# Substitutions in a minibinder against a 4VR domain protein

The target was a bacterial 4-vinyl reductase 4VR domain-containing protein.

Target sequence: MDFGAVMERKRNIWSRKGDGTVKLSVEQLLEIAQFSFVRMDGAWFMALAGKLGKETAWEMDVDAWTRFSYVFGKKIKKDIIPDPVWPESFLEMLKIFSKVLKIEGREVIVEPDAITVRVTDCETQKAIAKAGIADCGIVTVQTYEGMIRGLFGKEMGVSVQHTKNLNQGDACCEVILSRKPR

Starting minibinder: SDFDFMSDEELKEFIDFFLFVLNEMEEYGIDVEFFKKFVTAIKLMLDPDKREEFVKAWKENPKGIGKFLEKFQ

This is the structural model for those sequences.
């Protein structure tokens, strides 16, 4: 969906009300919010890259994702999972995160020593690839680390490795998460 | 191409739409303050008079950038 379609949808909703107010169903709001969140990261990065160059833009985009993921993890702890347990609470948080960002095709393989997460379709990855950045791995790792820190606290020791990358020609993005040995 | 990048005017229009979405979320009782600060940051990046000030503030004290952004909300 392009910006012209977004603006036309907004105008159509607006024109249905004589007093200029619009009531959205919960489902309509969810769809529009998901569309908006997915596109905002691309818009942020492109604005920064055009004004400041790609290196600075990438640094700031990584910082923004790190902050967002930490706030997200803290929100999950506060409102949904106040007494989190590894790995079950992490898996539940990941399901919610995937829904919020409309990440489809996420596969999760849980083993005694590791969790493997694979994603085959990611709107954020597509935007990063179009910007010419071949390695979105630092953002992926920082996002998982931020969410884990937010949900479980700063002392949770989890190794996060981005082992496959759609931007580098792999069939999926793959992250392996392991509890650090004591 | 036009499909891969937004002009400054297209980005401003998208920001207005995103603010509409945030206002709707607030009417449902959702705390959107993080996203309002994000919008403020984009607005500062689009303003040539404020862009350099914002980047300097972010590089010098990234932990304090939220408070910096409040000055422009």
């Amino acid at each position: 969906m392009d910006f012209g379609a977004v603006m036309e949808r907004k105008r159509n909703i607006w024109s249905r009300k004589g007093d200029g107010t619009v009531k959205l169903s919960v489902e309509q709001l969810l769809e529009i919010a998901q569309f908006s969140f997915v596109r905002m990261d691309g818009a942020w990065f492109m604005a920064l890259a055009g004004k400041l160059g790609k290196e600075t833009a990438w640094e700031m985009d990584v910082d923004a994702w790190t902050r967002f993921s930490y706030v997200f993890g803290k929100k999950i702890k506060k409102d949904i999972i106040p007494d989190p347990v590894w790995p079950e609470s992490f898996l539940e948080m990941l399901k919610i995160f995937s829904k919020v960002l409309k990440i489809e095709g996420r596969e999760v393989i849980v083993e005694p020593d590791a969790i493997t997460v694979r994603v085959t379709d990611c709107e954020t990855q597509k935007a990063i690839a179009k910007a010419g950045i071949a390695d979105c791995g630092i953002v992926t790792v920082q996002t998982y680390e931020g969410m884990i820190r937010g949900l479980f606290g700063k002392e949770m020791g989890v190794s996060v490795q981005h082992t496959k990358n759609l931007n580098q020609g792999d069939a999926c993005c793959e992250v392996i998460l392991s509890r650090k040995p004591r | 191409s036009d499909f891969d990048f937004m002009s400054d005017e297209e980005l401003k229009e998208f920001i207005d739409f995103f603010l509409f979405v945030l206002n709707e979320m607030e009417e449902y009782g959702i705390d959107v303050e993080f996203f309002k600060k994000f919008v403020t940051a984009i607005k500062l990046m689009l303003d040539p008079d404020k862009r350099e000030e914002f980047v300097k503030a972010w590089k010098e004290n990234p932990k304090g950038i939220g408070k910096f952004l409040e000055k422009f909300q």

All structures and binding outcomes here were predicted, with no experimental measurements behind them.

## Step 1: Pro62Lys

Pro62Lys weakened predicted binding. In binder helix 4, Pro62 had made a backbone hydrogen bond to target Arg67. Lysine may have brought an unwelcome positive charge near that arginine, but the variant could not be placed reliably, so its contacts were unknown.

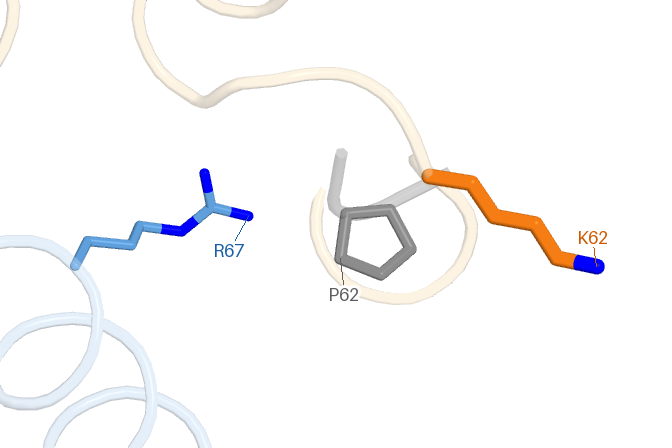
Pro62Lys laid onto the earlier pose near target Arg67, with the old side chain gray, the new one orange and the target's residues blue. Here and below, any dashes link polar atoms that lie close in one sampled model; the text follows the consensus of the predictions, so the two can differ.

## Step 2: Met45Ile

Introducing Met45Ile raised predicted binding to the target. This helix 2 position kept target Leu48 and exchanged Leu52 for Lys51, while binder Leu11 gained target Ala43. The shorter, branched side chain may have let the helices settle more snugly. This became the working design.

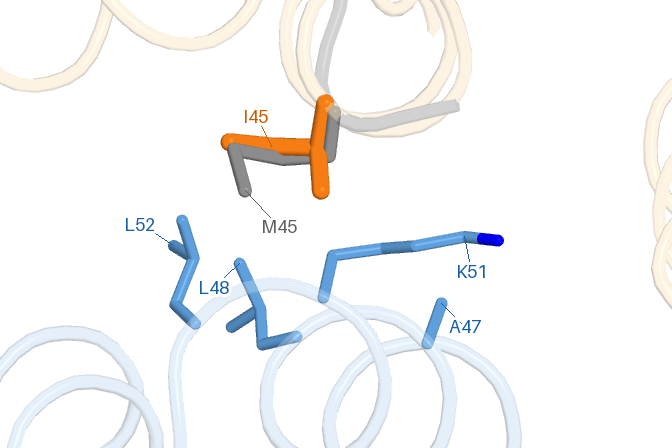
Met45Ile with target Ala47, Leu48, Lys51 and Leu52.

## Step 3: Phe3Ile/Phe17Asp

With Phe3Ile/Phe17Asp introduced, the computed affinity fell. Binder Phe3, in the opening loop, had lain against target Met1, Gly42, Met46 and Ala127; isoleucine kept only Met46. In helix 1, Phe17 had touched target Lys10 and Ile13, whereas aspartate found no stable partner. Binder Met6 and Leu11 also lost contacts. Either substitution could have been responsible, and neither was kept.

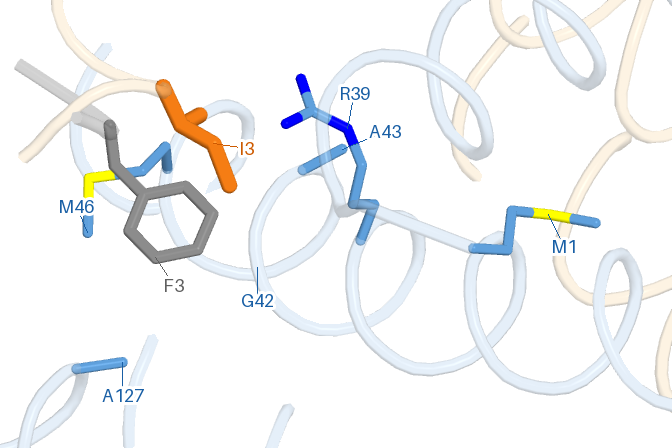
Phe3Ile with target Met1, Gly42, Met46 and Ala127.

## Step 4: Asp2Glu/Phe3Tyr

Asp2Glu/Phe3Tyr had no appreciable effect on predicted binding. Binder position 2 went from grazing target Met1 to grazing Lys130, and Tyr3 left the phenylalanine's partners for target Ala131. That suggested the loop's exact placement mattered little. The working design stayed as it was.

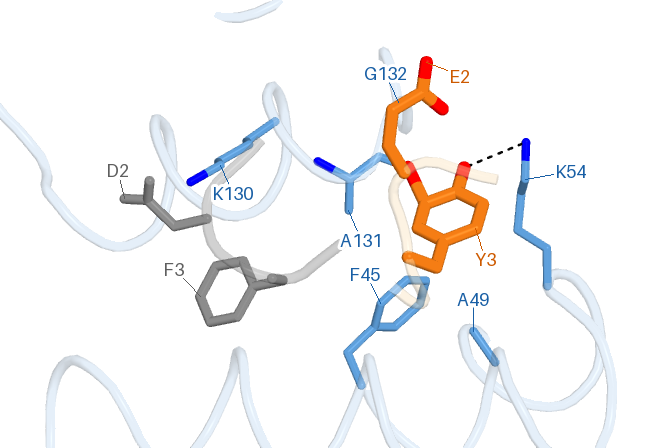
Asp2Glu/Phe3Tyr near target Lys130 and Ala131, with the old binder laid onto the new pose.

## Step 5: Pro62Ala

Introducing Pro62Ala lowered modelled binding. The backbone hydrogen bond to target Arg67 survived. Binder Ile45 and Trp58 gained target Trp44, binder Ile65 reached Arg67, and Trp58 lost target Glu59. These contacts did not readily explain the decline. Since lysine had also fared worse, proline's rigid backbone may have been what mattered, and Pro62 stayed.

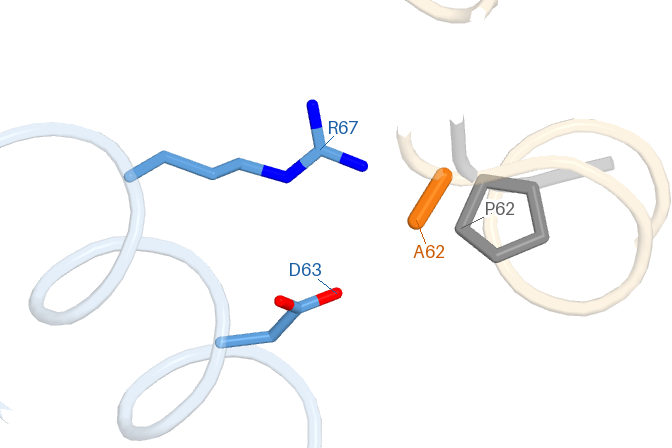
Pro62Ala with target Asp63 and Arg67.

## Step 6: Phe3Ile

With Phe3Ile introduced alone, the predicted affinity held steady. Isoleucine only brushed target Arg39, Gly42, Ala43 and Met46, so the ring's closer packing appeared dispensable. This pointed to Phe17Asp as the likelier liability in step 3. The substitution was not carried forward.

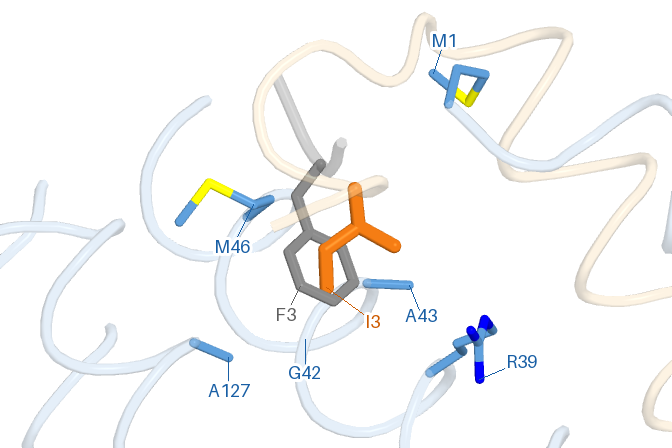
Phe3Ile with target Arg39, Gly42, Ala43 and Met46.

## Step 7: Phe17Asp

Phe17Asp on its own weakened computed binding. Aspartate left target Lys10 and Ile13 to sit against target Phe3 and Met7 and form a salt bridge with Arg11. Binder Val21 moved from target Ala33 to Met7, while binder Met6 and Glu24 lost target Phe3 and Leu29, respectively. The new charge pair apparently did not repay the lost packing, and the variant was set aside.

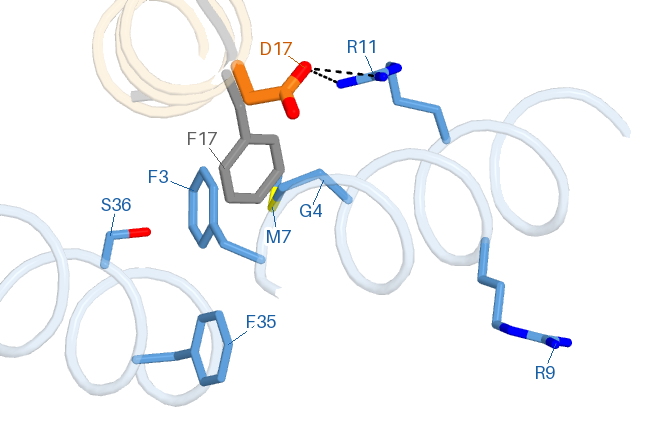
Phe17Asp with target Phe3, Met7 and Arg11.

## Step 8: Ser1Glu/Phe34Tyr

Introducing Ser1Glu/Phe34Tyr lowered predicted binding. At the binder's N-terminus, glutamate rested on target Lys130, which serine had only skimmed. In helix 2, Tyr34 kept target Arg67 and Phe68 and added a hydrogen bond to the Ala64 backbone. The contacts offered no clear reason for the loss. Burying a hydroxyl can cost more than its hydrogen bond returns, but neither substitution was tested alone, and both were dropped.

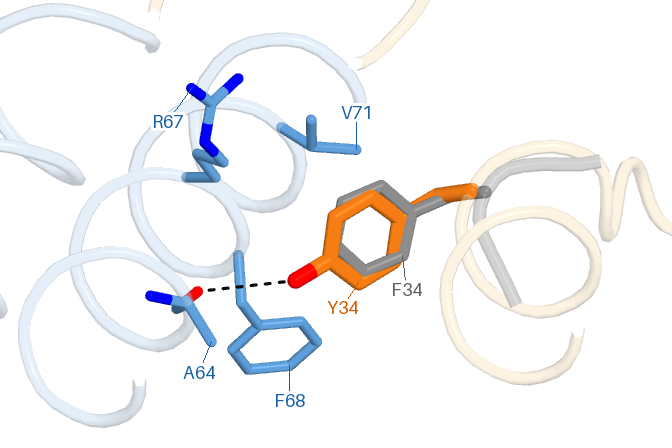
Phe34Tyr with target Ala64, Arg67, Phe68 and Val71.

## Step 9: Phe38Thr/Ile45Thr

With Phe38Thr/Ile45Thr introduced, the modelled affinity fell. In binder helix 2, Phe38 had covered target Met40 and Trp44, but threonine scarcely reached Met40. Thr45 kept target Leu48, traded Lys51 for Ala47 and hydrogen-bonded to Trp44, and several contacts elsewhere rearranged. Small polar side chains probably suited this hydrophobic surface poorly, although the cost could not be divided between them. Neither was retained.

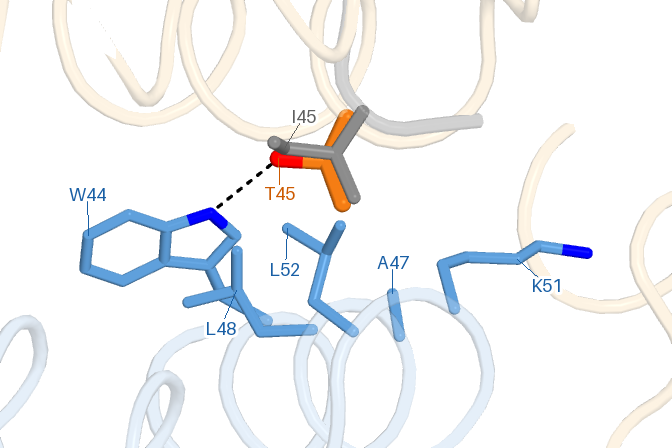
Ile45Thr with target Trp44, Ala47, Leu48 and Lys51.

## Step 10: Glu10Asp

Glu10Asp made essentially no difference to predicted binding. Both acids, in binder helix 1, lay against target Phe3, so removing a methylene preserved the charge and the contact. The working design kept Glu10.

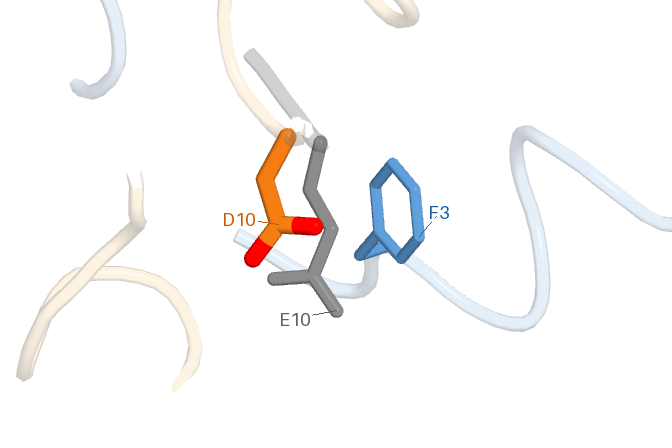
Glu10Asp beside target Phe3.

## Step 11: Ile45Tyr

Introducing Ile45Tyr sharply lowered predicted binding. Isoleucine had fitted against target Leu48 and Lys51, whereas the tyrosine variant gave no trustworthy arrangement of the complex. A plausible reading was that a site that accepted methionine and preferred isoleucine had no room for a long, rigid ring. Ile45 stayed.

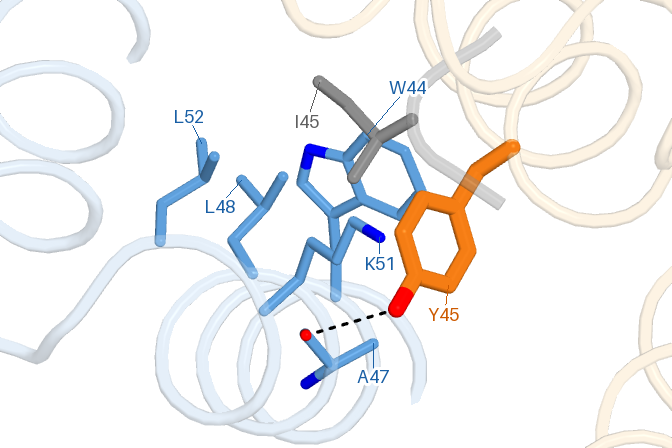
Ile45Tyr with target Trp44, Leu48, Lys51 and Leu52.

## Step 12: Phe17Asp/Ile42Phe

With Phe17Asp/Ile42Phe introduced, the computed affinity rose. In binder helix 2, Phe42 kept isoleucine's contacts with target Met40 and Trp44 and extended onto Ala43 and Ala47, whose small side chains presumably left space for a ring. Asp17 again met target Met7 and paired with Arg11. Binder Tyr28 gained target Lys23 and binder Ile45 gained target Trp44, while binder Met6, Leu11 and Glu24 lost contacts.

Because Phe17Asp alone had hurt the same working design, the gain appeared to depend on Ile42Phe. Whether aspartate helped or hindered alongside it remained untested. Both substitutions entered the working design.

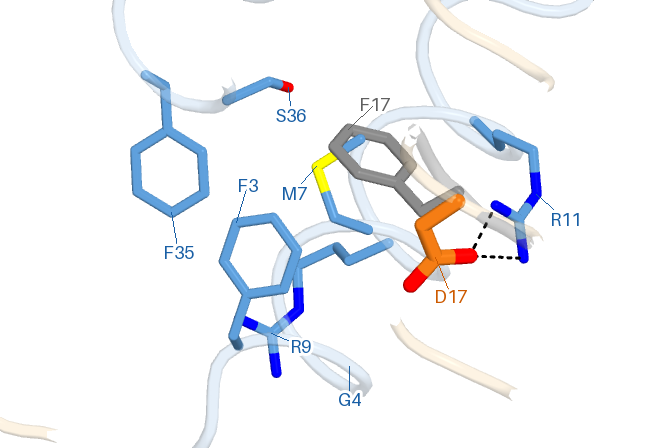
Phe17Asp with target Phe3, Met7 and Arg11.

## Step 13: Phe14Leu

Phe14Leu improved predicted binding. In binder helix 1, leucine kept target Phe3, Arg39 and Met40 but gave up Ala43, and binder Tyr28 lost target Lys23. Those losses did not explain the gain. Since binder Phe42 now also reached Met40 and Ala43, a smaller neighbour may have eased crowding there. Leu14 joined the working design.

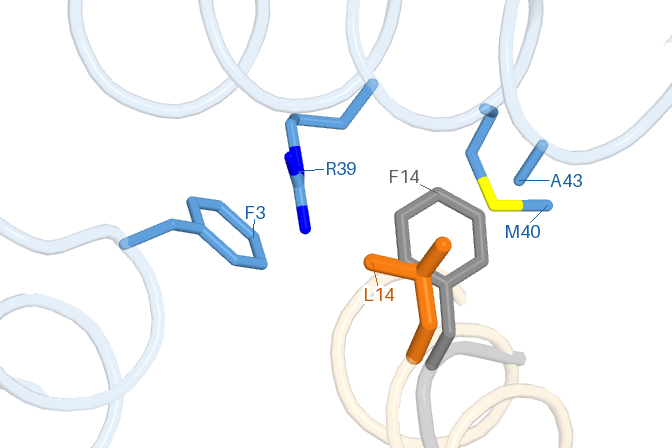
Phe14Leu with target Phe3, Arg39, Met40 and Ala43.

## Step 14: Phe18Ala

Introducing Phe18Ala greatly lowered modelled binding. From binder helix 1, the ring had spanned target Ser36, Phe37 and Met40. Alanine reached only Met40, and binder Met25 lost Phe37 as well. The truncation probably left a hollow in the hydrophobic centre of the interface, and Phe18 was kept.

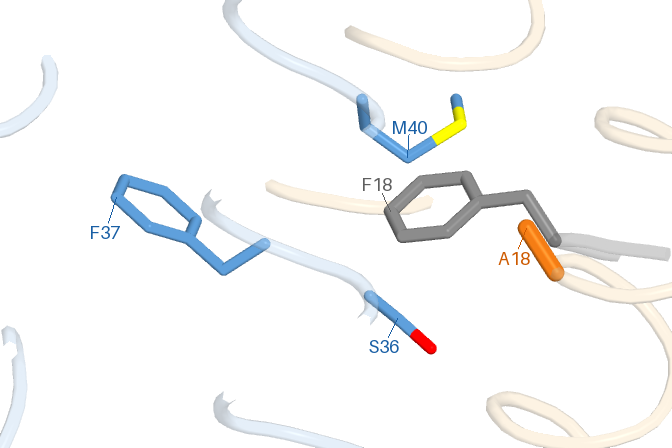
Phe18Ala with target Ser36, Phe37 and Met40.

## Step 15: Phe54Ala

With Phe54Ala introduced, the predicted affinity fell steeply. Phe54, in binder helix 3, had rested on target Met60; alanine made no lasting contact, and the binder shifted. Binder Ala41, Phe42 and Trp58 lost target Trp44, Ala43 and Glu59, respectively, and new contacts from binder Phe5, Leu14 and Val21 evidently did not compensate. The ring may have braced the surrounding helices, and it stayed in the working design.

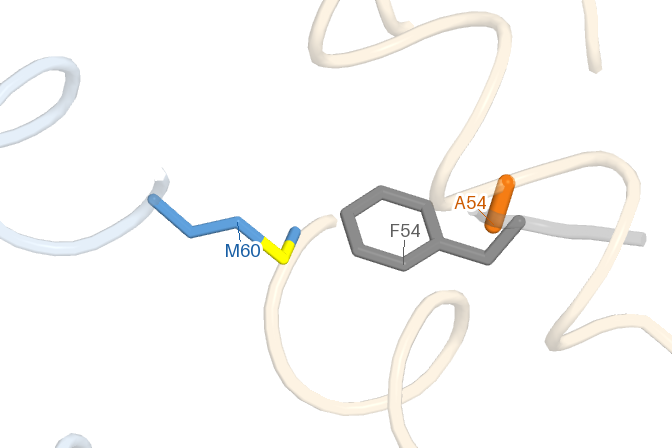
Phe54Ala beside target Met60.

## Step 16: Leu11Ala/Lys63Phe

Leu11Ala/Lys63Phe severely weakened computed binding. In binder helix 1, Leu11 had lightly touched target Ala43 and Ala47, and alanine held neither. Position 63, in helix 4, only grazed target Arg67 before and after. The binder's opening loop rearranged its contacts, and Trp58 lost target Glu59. Such modest changes hardly explained so large a drop. The binder's own packing may have suffered, but neither substitution was isolated, and both were discarded.

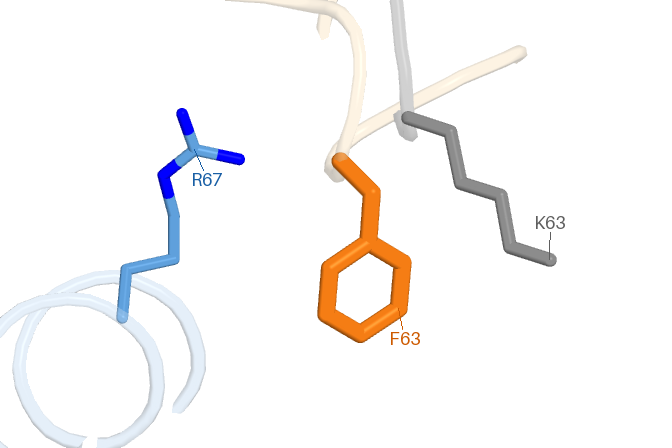
Lys63Phe beside target Arg67.

## The final design

The best design was the one from step 13, carrying Phe14Leu/Phe17Asp/Ile42Phe/Met45Ile. It was predicted to bind far better than the starting minibinder, and its interface was modelled with confidence.

Final sequence: SDFDFMSDEELKELIDDFLFVLNEMEEYGIDVEFFKKFVTAFKLILDPDKREEFVKAWKENPKGIGKFLEKFQ

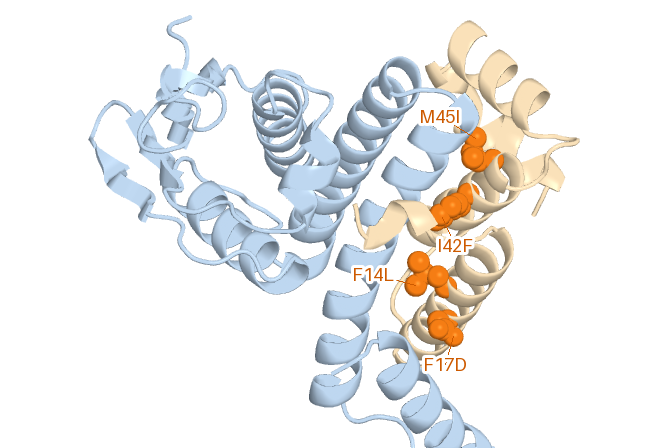
The whole final complex, with the target pale blue, the binder pale orange and the side chains that differ from the start as orange spheres.

## What the target wants from a binder

The predictions favored closely fitted hydrophobic side chains along the target helix bearing Phe37, Met40, Trp44 and Leu48. On the binder, that meant phenylalanine at positions 18 and 42, probably also at 38, with leucine at 14 and isoleucine at 45. They also favored keeping binder Phe54 against target Met60 and binder Pro62 beside target Arg67. Binder Tyr28, Phe35 and Trp58 contributed further aromatic contacts but were never varied.

Binder positions 2, 3 and 10 tolerated the substitutions tried. Added polar contacts were no guarantee of better predicted binding: variants with new hydrogen bonds at 34 or 45 fared worse, and the salt bridge from binder Asp17 to target Arg11 was carried forward only alongside Phe42. Above all, the predictions argued against trimming the rings at 18 or 54 to alanine, placing tyrosine at 45, or combining Leu11Ala with Lys63Phe.